# Side-chain swaps in a minibinder against a response regulatory domain

The target was a response regulatory domain-containing protein from Pseudomonadota.

Target sequence: MHTLHTYLVEDHPLIHAKLAATLQELPGVSVVGWARSEAQARAWLAEAAQRPDLLIVDLFLSGGSGLGVLRLAQACTPPLRCVVFSNYITPEVRQRCLALGAERVFDKSADIEALLQLCRKATLGPAAADLNG

Starting binder sequence: QNSEEDEEKESVLPPYSKAIKEILKFLKEAIKKDKLSFDEVYKKYKKELEEKFIEFYGYDEEEAEVFLLAFKDYLKKKLQ

Modelled complex:
Amino acid sequence: MHTLHTYLVEDHPLIHAKLAATLQELPGVSVVGWARSEAQARAWLAEAAQRPDLLIVDLFLSGGSGLGVLRLAQACTPPLRCVVFSNYITPEVRQRCLALGAERVFDKSADIEALLQLCRKATLGPAAADLNG
Amino acid sequence: QNSEEDEEKESVLPPYSKAIKEILKFLKEAIKKDKLSFDEVYKKYKKELEEKFIEFYGYDEEEAEVFLLAFKDYLKKKLQ
């Protein structure tokens, strides 16, 4: 059974840990790696034996930017699916990220459930009897 | 459920504090000198404000434009 392989680009270790834990609770979702910077994501993508299915990217990184990672994803052949998960998402910022190739843009303060639903939809077959809360 | 997700950590500074600090200083002086509103000086000097992101962080013009947009509301609140 194929799983959704996600790659996280987030420079804050506590935010990364919480997001990864939440994603790993979803059936069929795995987190295959983590970059803290654009350069680290670039290096990982150049060497990865298997392409991730989805990049989840923060705009604000201590090295480079999430916009740079969006461009990396778009430059892949075929392009990699990339969503933005970040603070400071205004309507104008959202529109600009979508124009730059983001599939979706999620505000960390409001949209975690929407992000999880996208991931769930991408891997989920018929709803299984999920007995855990 | 809401421990470290809350704003209870130390005072939170926005990302890019060097650029933001210089932009606030620039806008405060421009509002006073030109006798214009925040929205007017922001629009008038948008390229100069974007340049701070380029100067401090090496971003290109597209990155600087998006990141300045992300902090527009923050800047406005700080100057009003």

All structures and outcomes here were computed by a structure prediction model, not measured, and real binding may differ.

## Step 1: P15->R

After P15->R, the binder was predicted to hold the target more tightly than the starting design did. In the binder's first helix, proline had rested against target F60 and Y88. Arginine instead formed a salt bridge with target D11 and hydrogen-bonded to the F60 backbone, while binder V12 settled against F60. A long, positive side chain probably suited this acidic loop. The variant became the template, the best design so far and the base for further swaps.

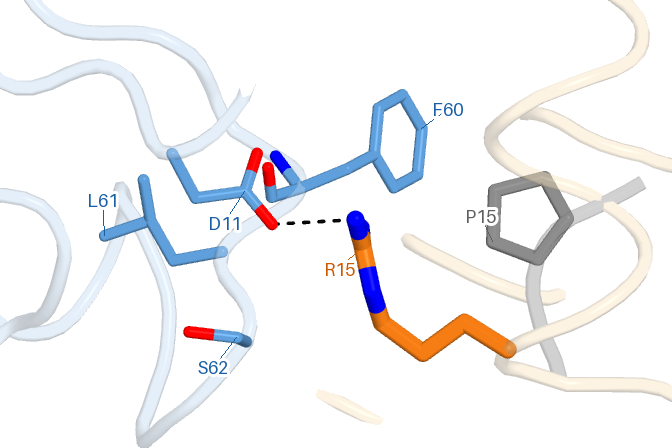
P15->R near target D11, F60, L61 and S62, with the old binder laid onto the new pose (old side chain gray, new orange, target residues blue). Throughout, dashed lines are the polar contacts of just the one model drawn; some don't hold up in repeat predictions, and the text doesn't count them.

## Step 2: E8->G, E10->G, Y16->F and E63->Q

The variant with E8->G, E10->G, Y16->F and E63->Q performed far worse than the template in the prediction. Binder F16 still met target F60. Binder Q63, in the third helix, kept a hydrogen bond to target S65 but lost the salt bridge to R71. Two glycines may also have loosened the first helix, though no swap could be blamed individually. The template stayed.

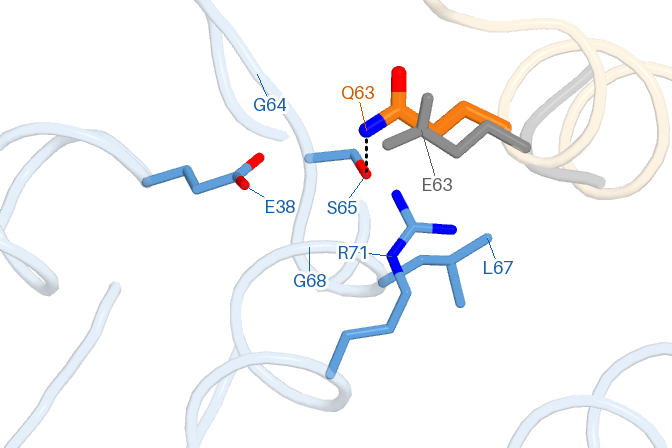
E63->Q beside target E38, S65, L67 and R71.

## Step 3: E10->Q and A70->Y

E10->Q and A70->Y rendered the modelled binder far less sticky, and both were dropped. Binder position 10 had no stable contact either way. In the third helix, A70 had only grazed target F60, Y88 and V93. Tyrosine pressed against all three, but binder F71 lost its contact with Y88, so the large ring may have crowded the site.

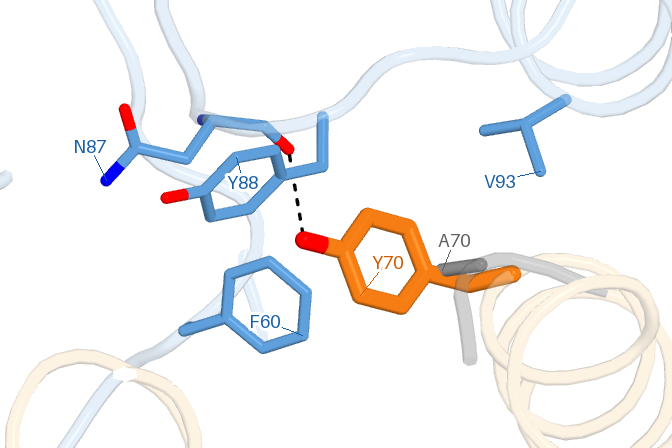
A70->Y among target F60, N87, Y88 and V93.

## Step 4: K9->A and L13->K

With K9->A and L13->K, the result was a looser predicted binder than the template. Binder K9 had lain against target N87 and Y88, with a backbone hydrogen bond to Y88, which alanine merely brushed. Binder K13 gained salt bridges to target D11 and D58, but binder R15 lost its own to D11, and V12 left target F60 and Y88. The new lysine perhaps competed with R15. Neither swap was kept.

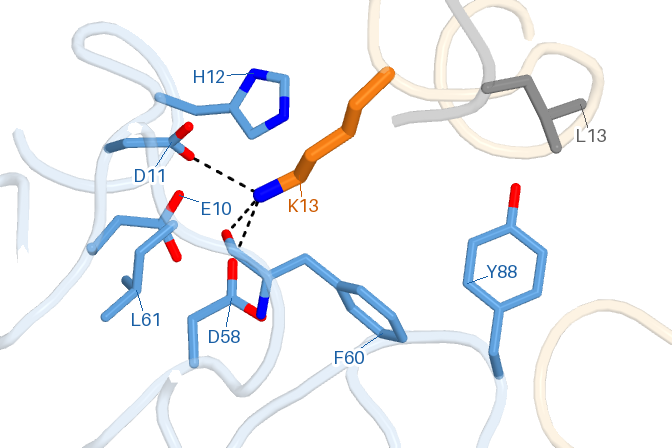
L13->K near target D11, D58, F60 and Y88.

## Step 5: E5->F and L69->Y

Introducing E5->F and L69->Y gave tighter predicted binding. Binder E5, in the first helix, had made no lasting contact, whereas phenylalanine nestled against target I15, K18, F85 and K108. Two hydrophobic residues and the carbon stems of two lysines make a plausible seat for a ring. Binder Y69 lay against target E92 as leucine had, and binder V66 gained contact with target V93. The contacts pointed toward F5, but neither swap was tried alone. Both entered the template.

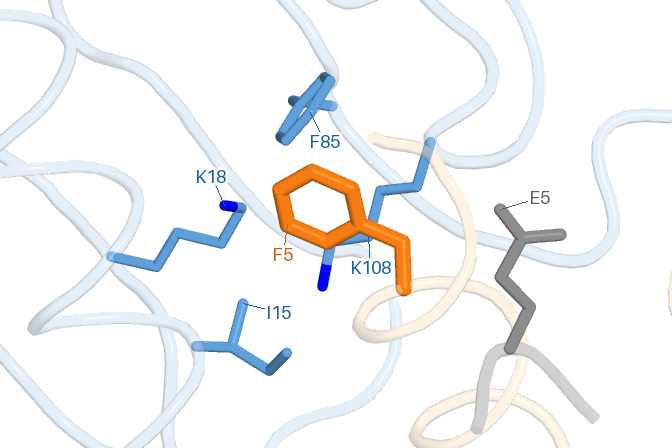
E5->F beside target I15, K18, F85 and K108, with the old binder laid onto the new pose.

## Step 6: E4->I and E63->V

For E4->I with E63->V, predicted affinity was similar to the template's. Binder position 4 traded a salt bridge with target K18 for nonpolar contact with L14, I15 and K18. Binder V63 stayed against target L67, giving up a hydrogen bond to S65 but also removing a negative charge near E38. Gains and losses may have balanced, and the template was unchanged.

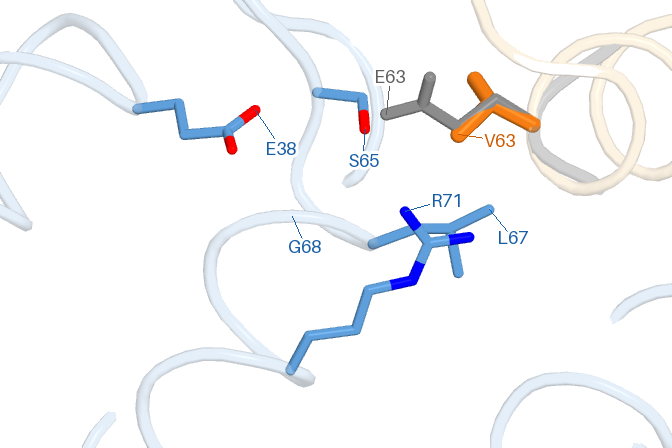
E63->V near target E38, S65, L67 and R71.

## Step 7: Q1->G and F5->Y

After Q1->G and F5->Y, the binder was expected to grip about as tightly as the template. Binder Y5 touched the same target residues as phenylalanine, I15, K18, F85 and K108, suggesting that either ring fitted. At the binder's tip, G1 added a backbone hydrogen bond to target K18 without evident benefit. Neither swap was carried forward.

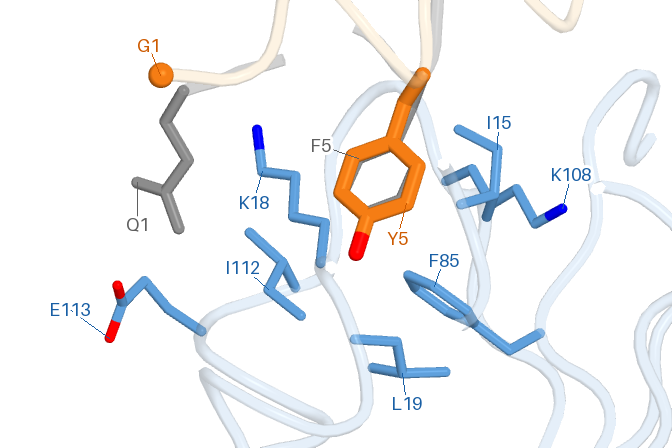
F5->Y and Q1->G with target I15, K18, F85 and K108.

## Step 8: R15->K and E63->K

The R15->K and E63->K variant fared far worse than the template in the model and was set aside. Binder K15 kept the salt bridge to target D11 but lacked arginine's hydrogen bond to the F60 backbone. Binder K63 left target L67 and bonded to the G64 backbone instead of S65. Its positive charge may have been unwelcome near target R71, but the two effects could not be separated.

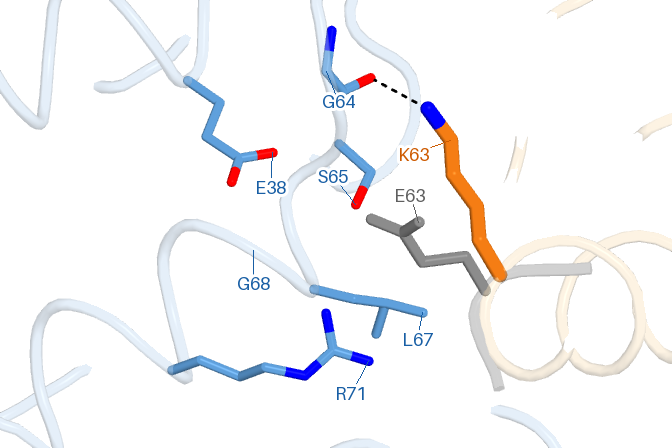
E63->K near target E38, G64, S65, L67 and R71.

## Step 9: Y16->R and Y69->K

Y16->R and Y69->K left the binder far less sticky in the prediction. In the template, binder Y16 had leaned on target F60 and binder Y69 on target E92. With both rings replaced by flexible, charged chains, the model could not place the binder reliably, so no new contacts could be read. The template stood.

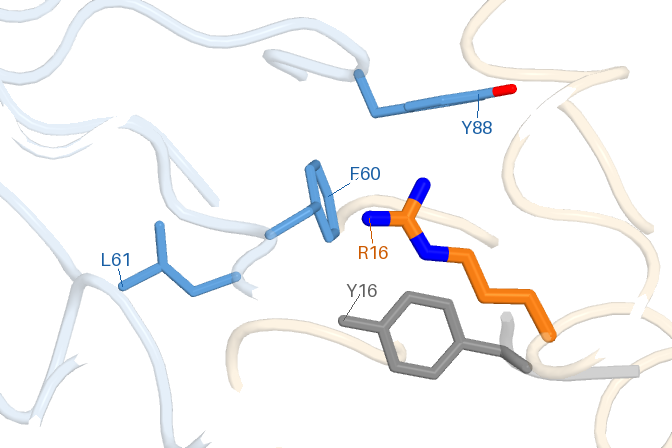
Y16->R near target F60, L61 and Y88, with the variant laid onto the earlier design's pose.

## Step 10: A70->S

A70->S, evaluated alone, produced a looser predicted binder than the template. Binder A70 had sat lightly among target F60, Y88, T90 and V93, and serine touched F60 without forming a hydrogen bond. A hydroxyl is probably costly to bury in such largely nonpolar surroundings, and serine also favors a helix less than alanine does. Alanine was retained.

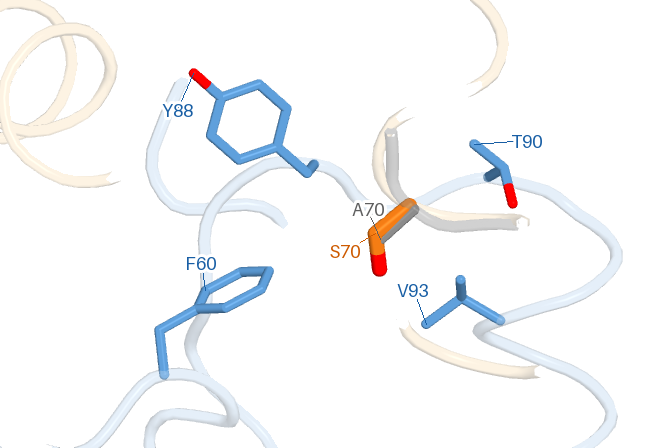
A70->S among target F60, Y88, T90 and V93.

## Step 11: F67->E and A70->K

Bringing in F67->E and A70->K led to much looser predicted binding, and both were discarded. Binder F67 had rested on target F60, with A70 one helical turn away. The variant had no dependable pose. Two charges facing the aromatic patch around target F60 and Y88 were a likely cause.

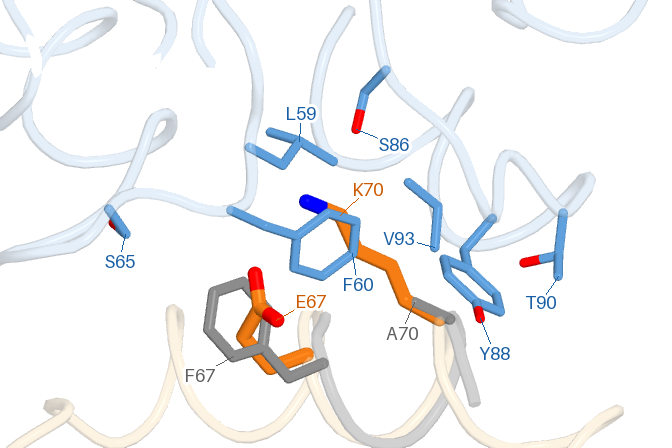
A70->K and F67->E near target L59, F60, Y88 and V93, with the variant laid onto the earlier design's pose.

## Step 12: E4->I

With E4->I alone, computed affinity was close to the template's. Isoleucine again lay along target L14, I15 and K18, while the salt bridge to K18 disappeared, as did binder F5's contact with that lysine. This looked like an even trade, and suggested that E63->V had also mattered little in step 6. The template kept E4.

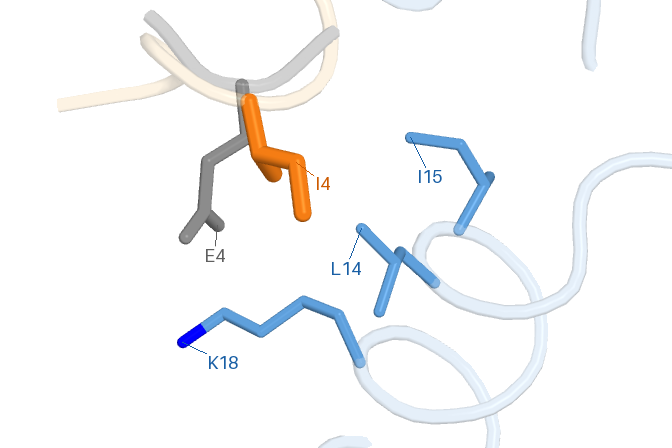
E4->I beside target L14, I15 and K18.

## Step 13: Q1->N and S11->M

After Q1->N and S11->M, the binder's predicted hold was about the same as the template's. Binder N1 made a backbone hydrogen bond to target K18, as glycine had. Binder S11 had skimmed target H12, and methionine found no steady partner. Both positions seemed peripheral, and neither swap was adopted.

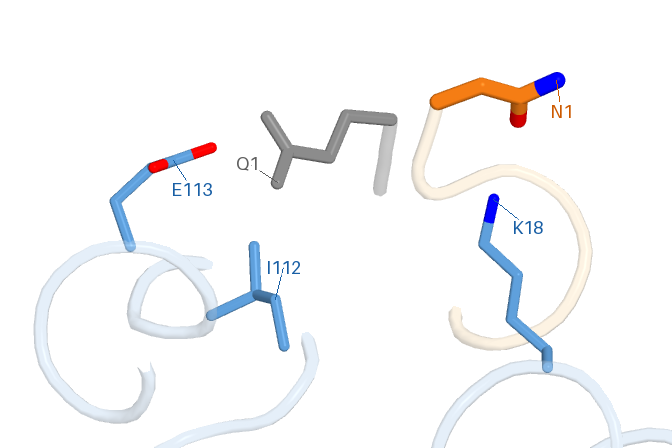
Q1->N near target K18, I112 and E113.

## Step 14: F67->G

The F67->G variant was predicted to perform far worse than the template. Glycine removed the binder's contact with target F60 at this position, and new contacts from binder F5 to target L19 and I112 did not compensate. The loss of nonpolar bulk was the likely cost, perhaps together with a more flexible helix. F67 remained.

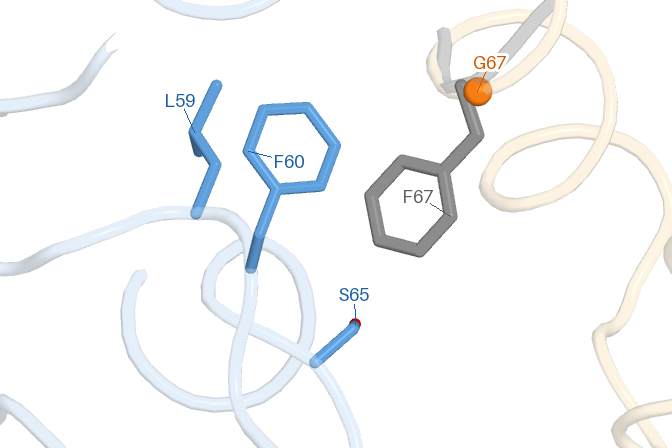
F67->G beside target L59, F60 and S65.

## Step 15: I31->L

I31->L made the modelled binder neither more nor less sticky. Neither side chain at this first-helix position engaged the target, so exchanging one similar hydrophobic residue for another presumably changed little. The template kept I31.

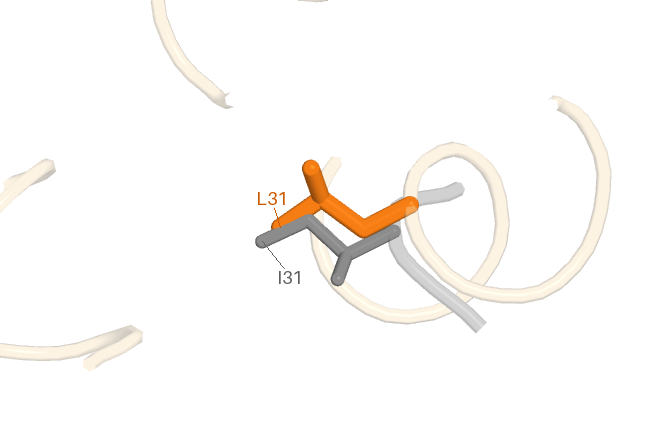
I31->L, with no target residue close enough to be drawn.

## Step 16: F5->S, K9->I, Y16->H and E62->D

Together, F5->S, K9->I, Y16->H and E62->D yielded a far looser predicted binder than the template. Binder S5 vacated the patch around target I15 and F85, and binder I9 lost hold of target N87 and Y88, although H16 still met target F60. Binder E62 had formed salt bridges with target R71 and R96, which the shorter aspartate scarcely reached. Any of these losses could have contributed, and all four swaps were dropped.

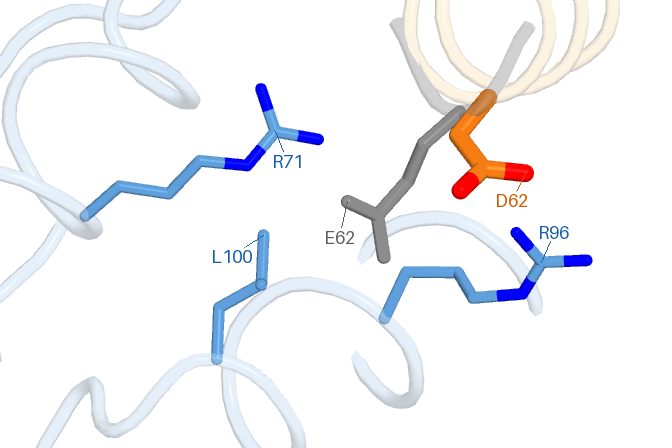
E62->D near target R71, R96 and L100.

## Step 17: E4->I, V12->L, A64->G and F67->M

Combining E4->I, V12->L, A64->G and F67->M gave tighter predicted binding than the template. Binder I4 touched target L14 and I15, L12 kept valine's contacts with target F60 and Y88, and M67 took over against F60. Position 64 made no stable contact before or after. Elsewhere, binder Y69 gained a backbone hydrogen bond to target T90 and binder K72 a salt bridge with target E92, while binder R15 lost its bond to the F60 backbone.

Since E4->I alone had been neutral, the gain probably needed at least one other swap, perhaps through a better fit around target F60. All four entered the template.

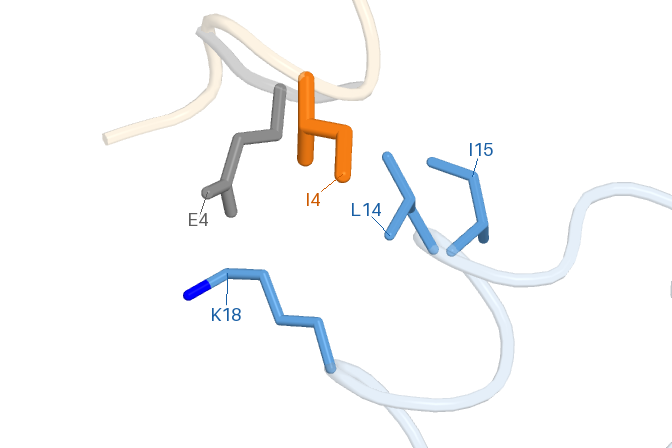
E4->I beside target L14, I15 and K18.

## Step 18: S11->E and A70->S

For S11->E with A70->S, expected affinity was far lower than the template's. Binder position 11 had no steady contact either way. Binder S70 now touched target F60 and Y88 and hydrogen-bonded to the Y88 backbone, while binder E65 lost its salt bridge with target R96. Serine had already been unfavorable alone, but the contacts did not explain the size of this drop. The template stayed.

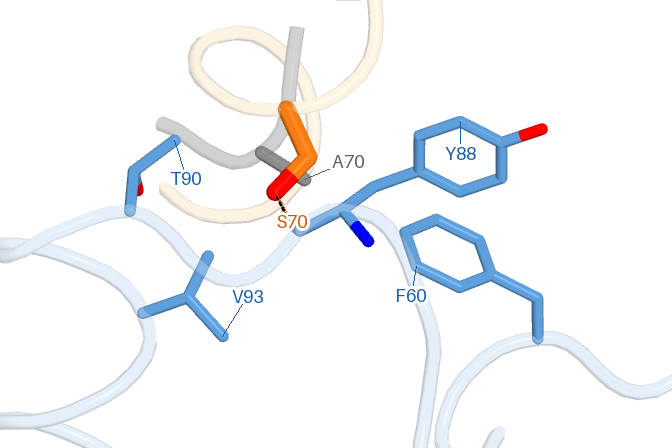
A70->S among target F60, Y88, T90 and V93.

## The best design and what the target wants

The best design came from step 17 and carried E4->I, E5->F, V12->L, P15->R, A64->G, F67->M and L69->Y. It was predicted to bind far better than the start, with a confidently modelled interface.

Final binder sequence: QNSIFDEEKESLLPRYSKAIKEILKFLKEAIKKDKLSFDEVYKKYKKELEEKFIEFYGYDEEEGEVMLYAFKDYLKKKLQ

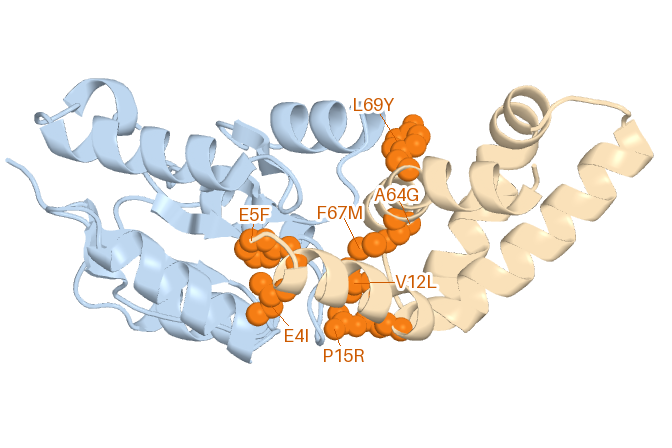
The whole final complex, with the target pale blue, the binder pale orange and side chains that differ from the start as orange spheres.

The predictions favored nonpolar cover for target F60 and Y88, supplied by binder L12, Y16, M67 and F71, with K9 lying along target N87 and Y88. Position 67 appeared to need hydrophobic bulk, either phenylalanine or methionine. Position 70 did best as alanine: serine was worse alone, and tyrosine and lysine appeared only in much poorer variants.

Around this center, the model favored an aromatic ring at binder position 5, against target I15, F85 and K108, and arginine at 15, facing target D11. The best design also matched target R71 and R96 with binder D60, E62 and E65, and met target E92 with binder Y69 and K72. Binder positions 1, 4 and 31 tolerated the swaps tried there.

The predictions argued against stripping the side chain from position 67. With less certainty, because the swaps came in groups, they also disfavored charge at 16, 67 or 70, lysine at 13 or 63, loss of K9 and a shorter acid at 62. Added contacts alone were a poor guide, since several variants gained them and were still predicted to bind more weakly.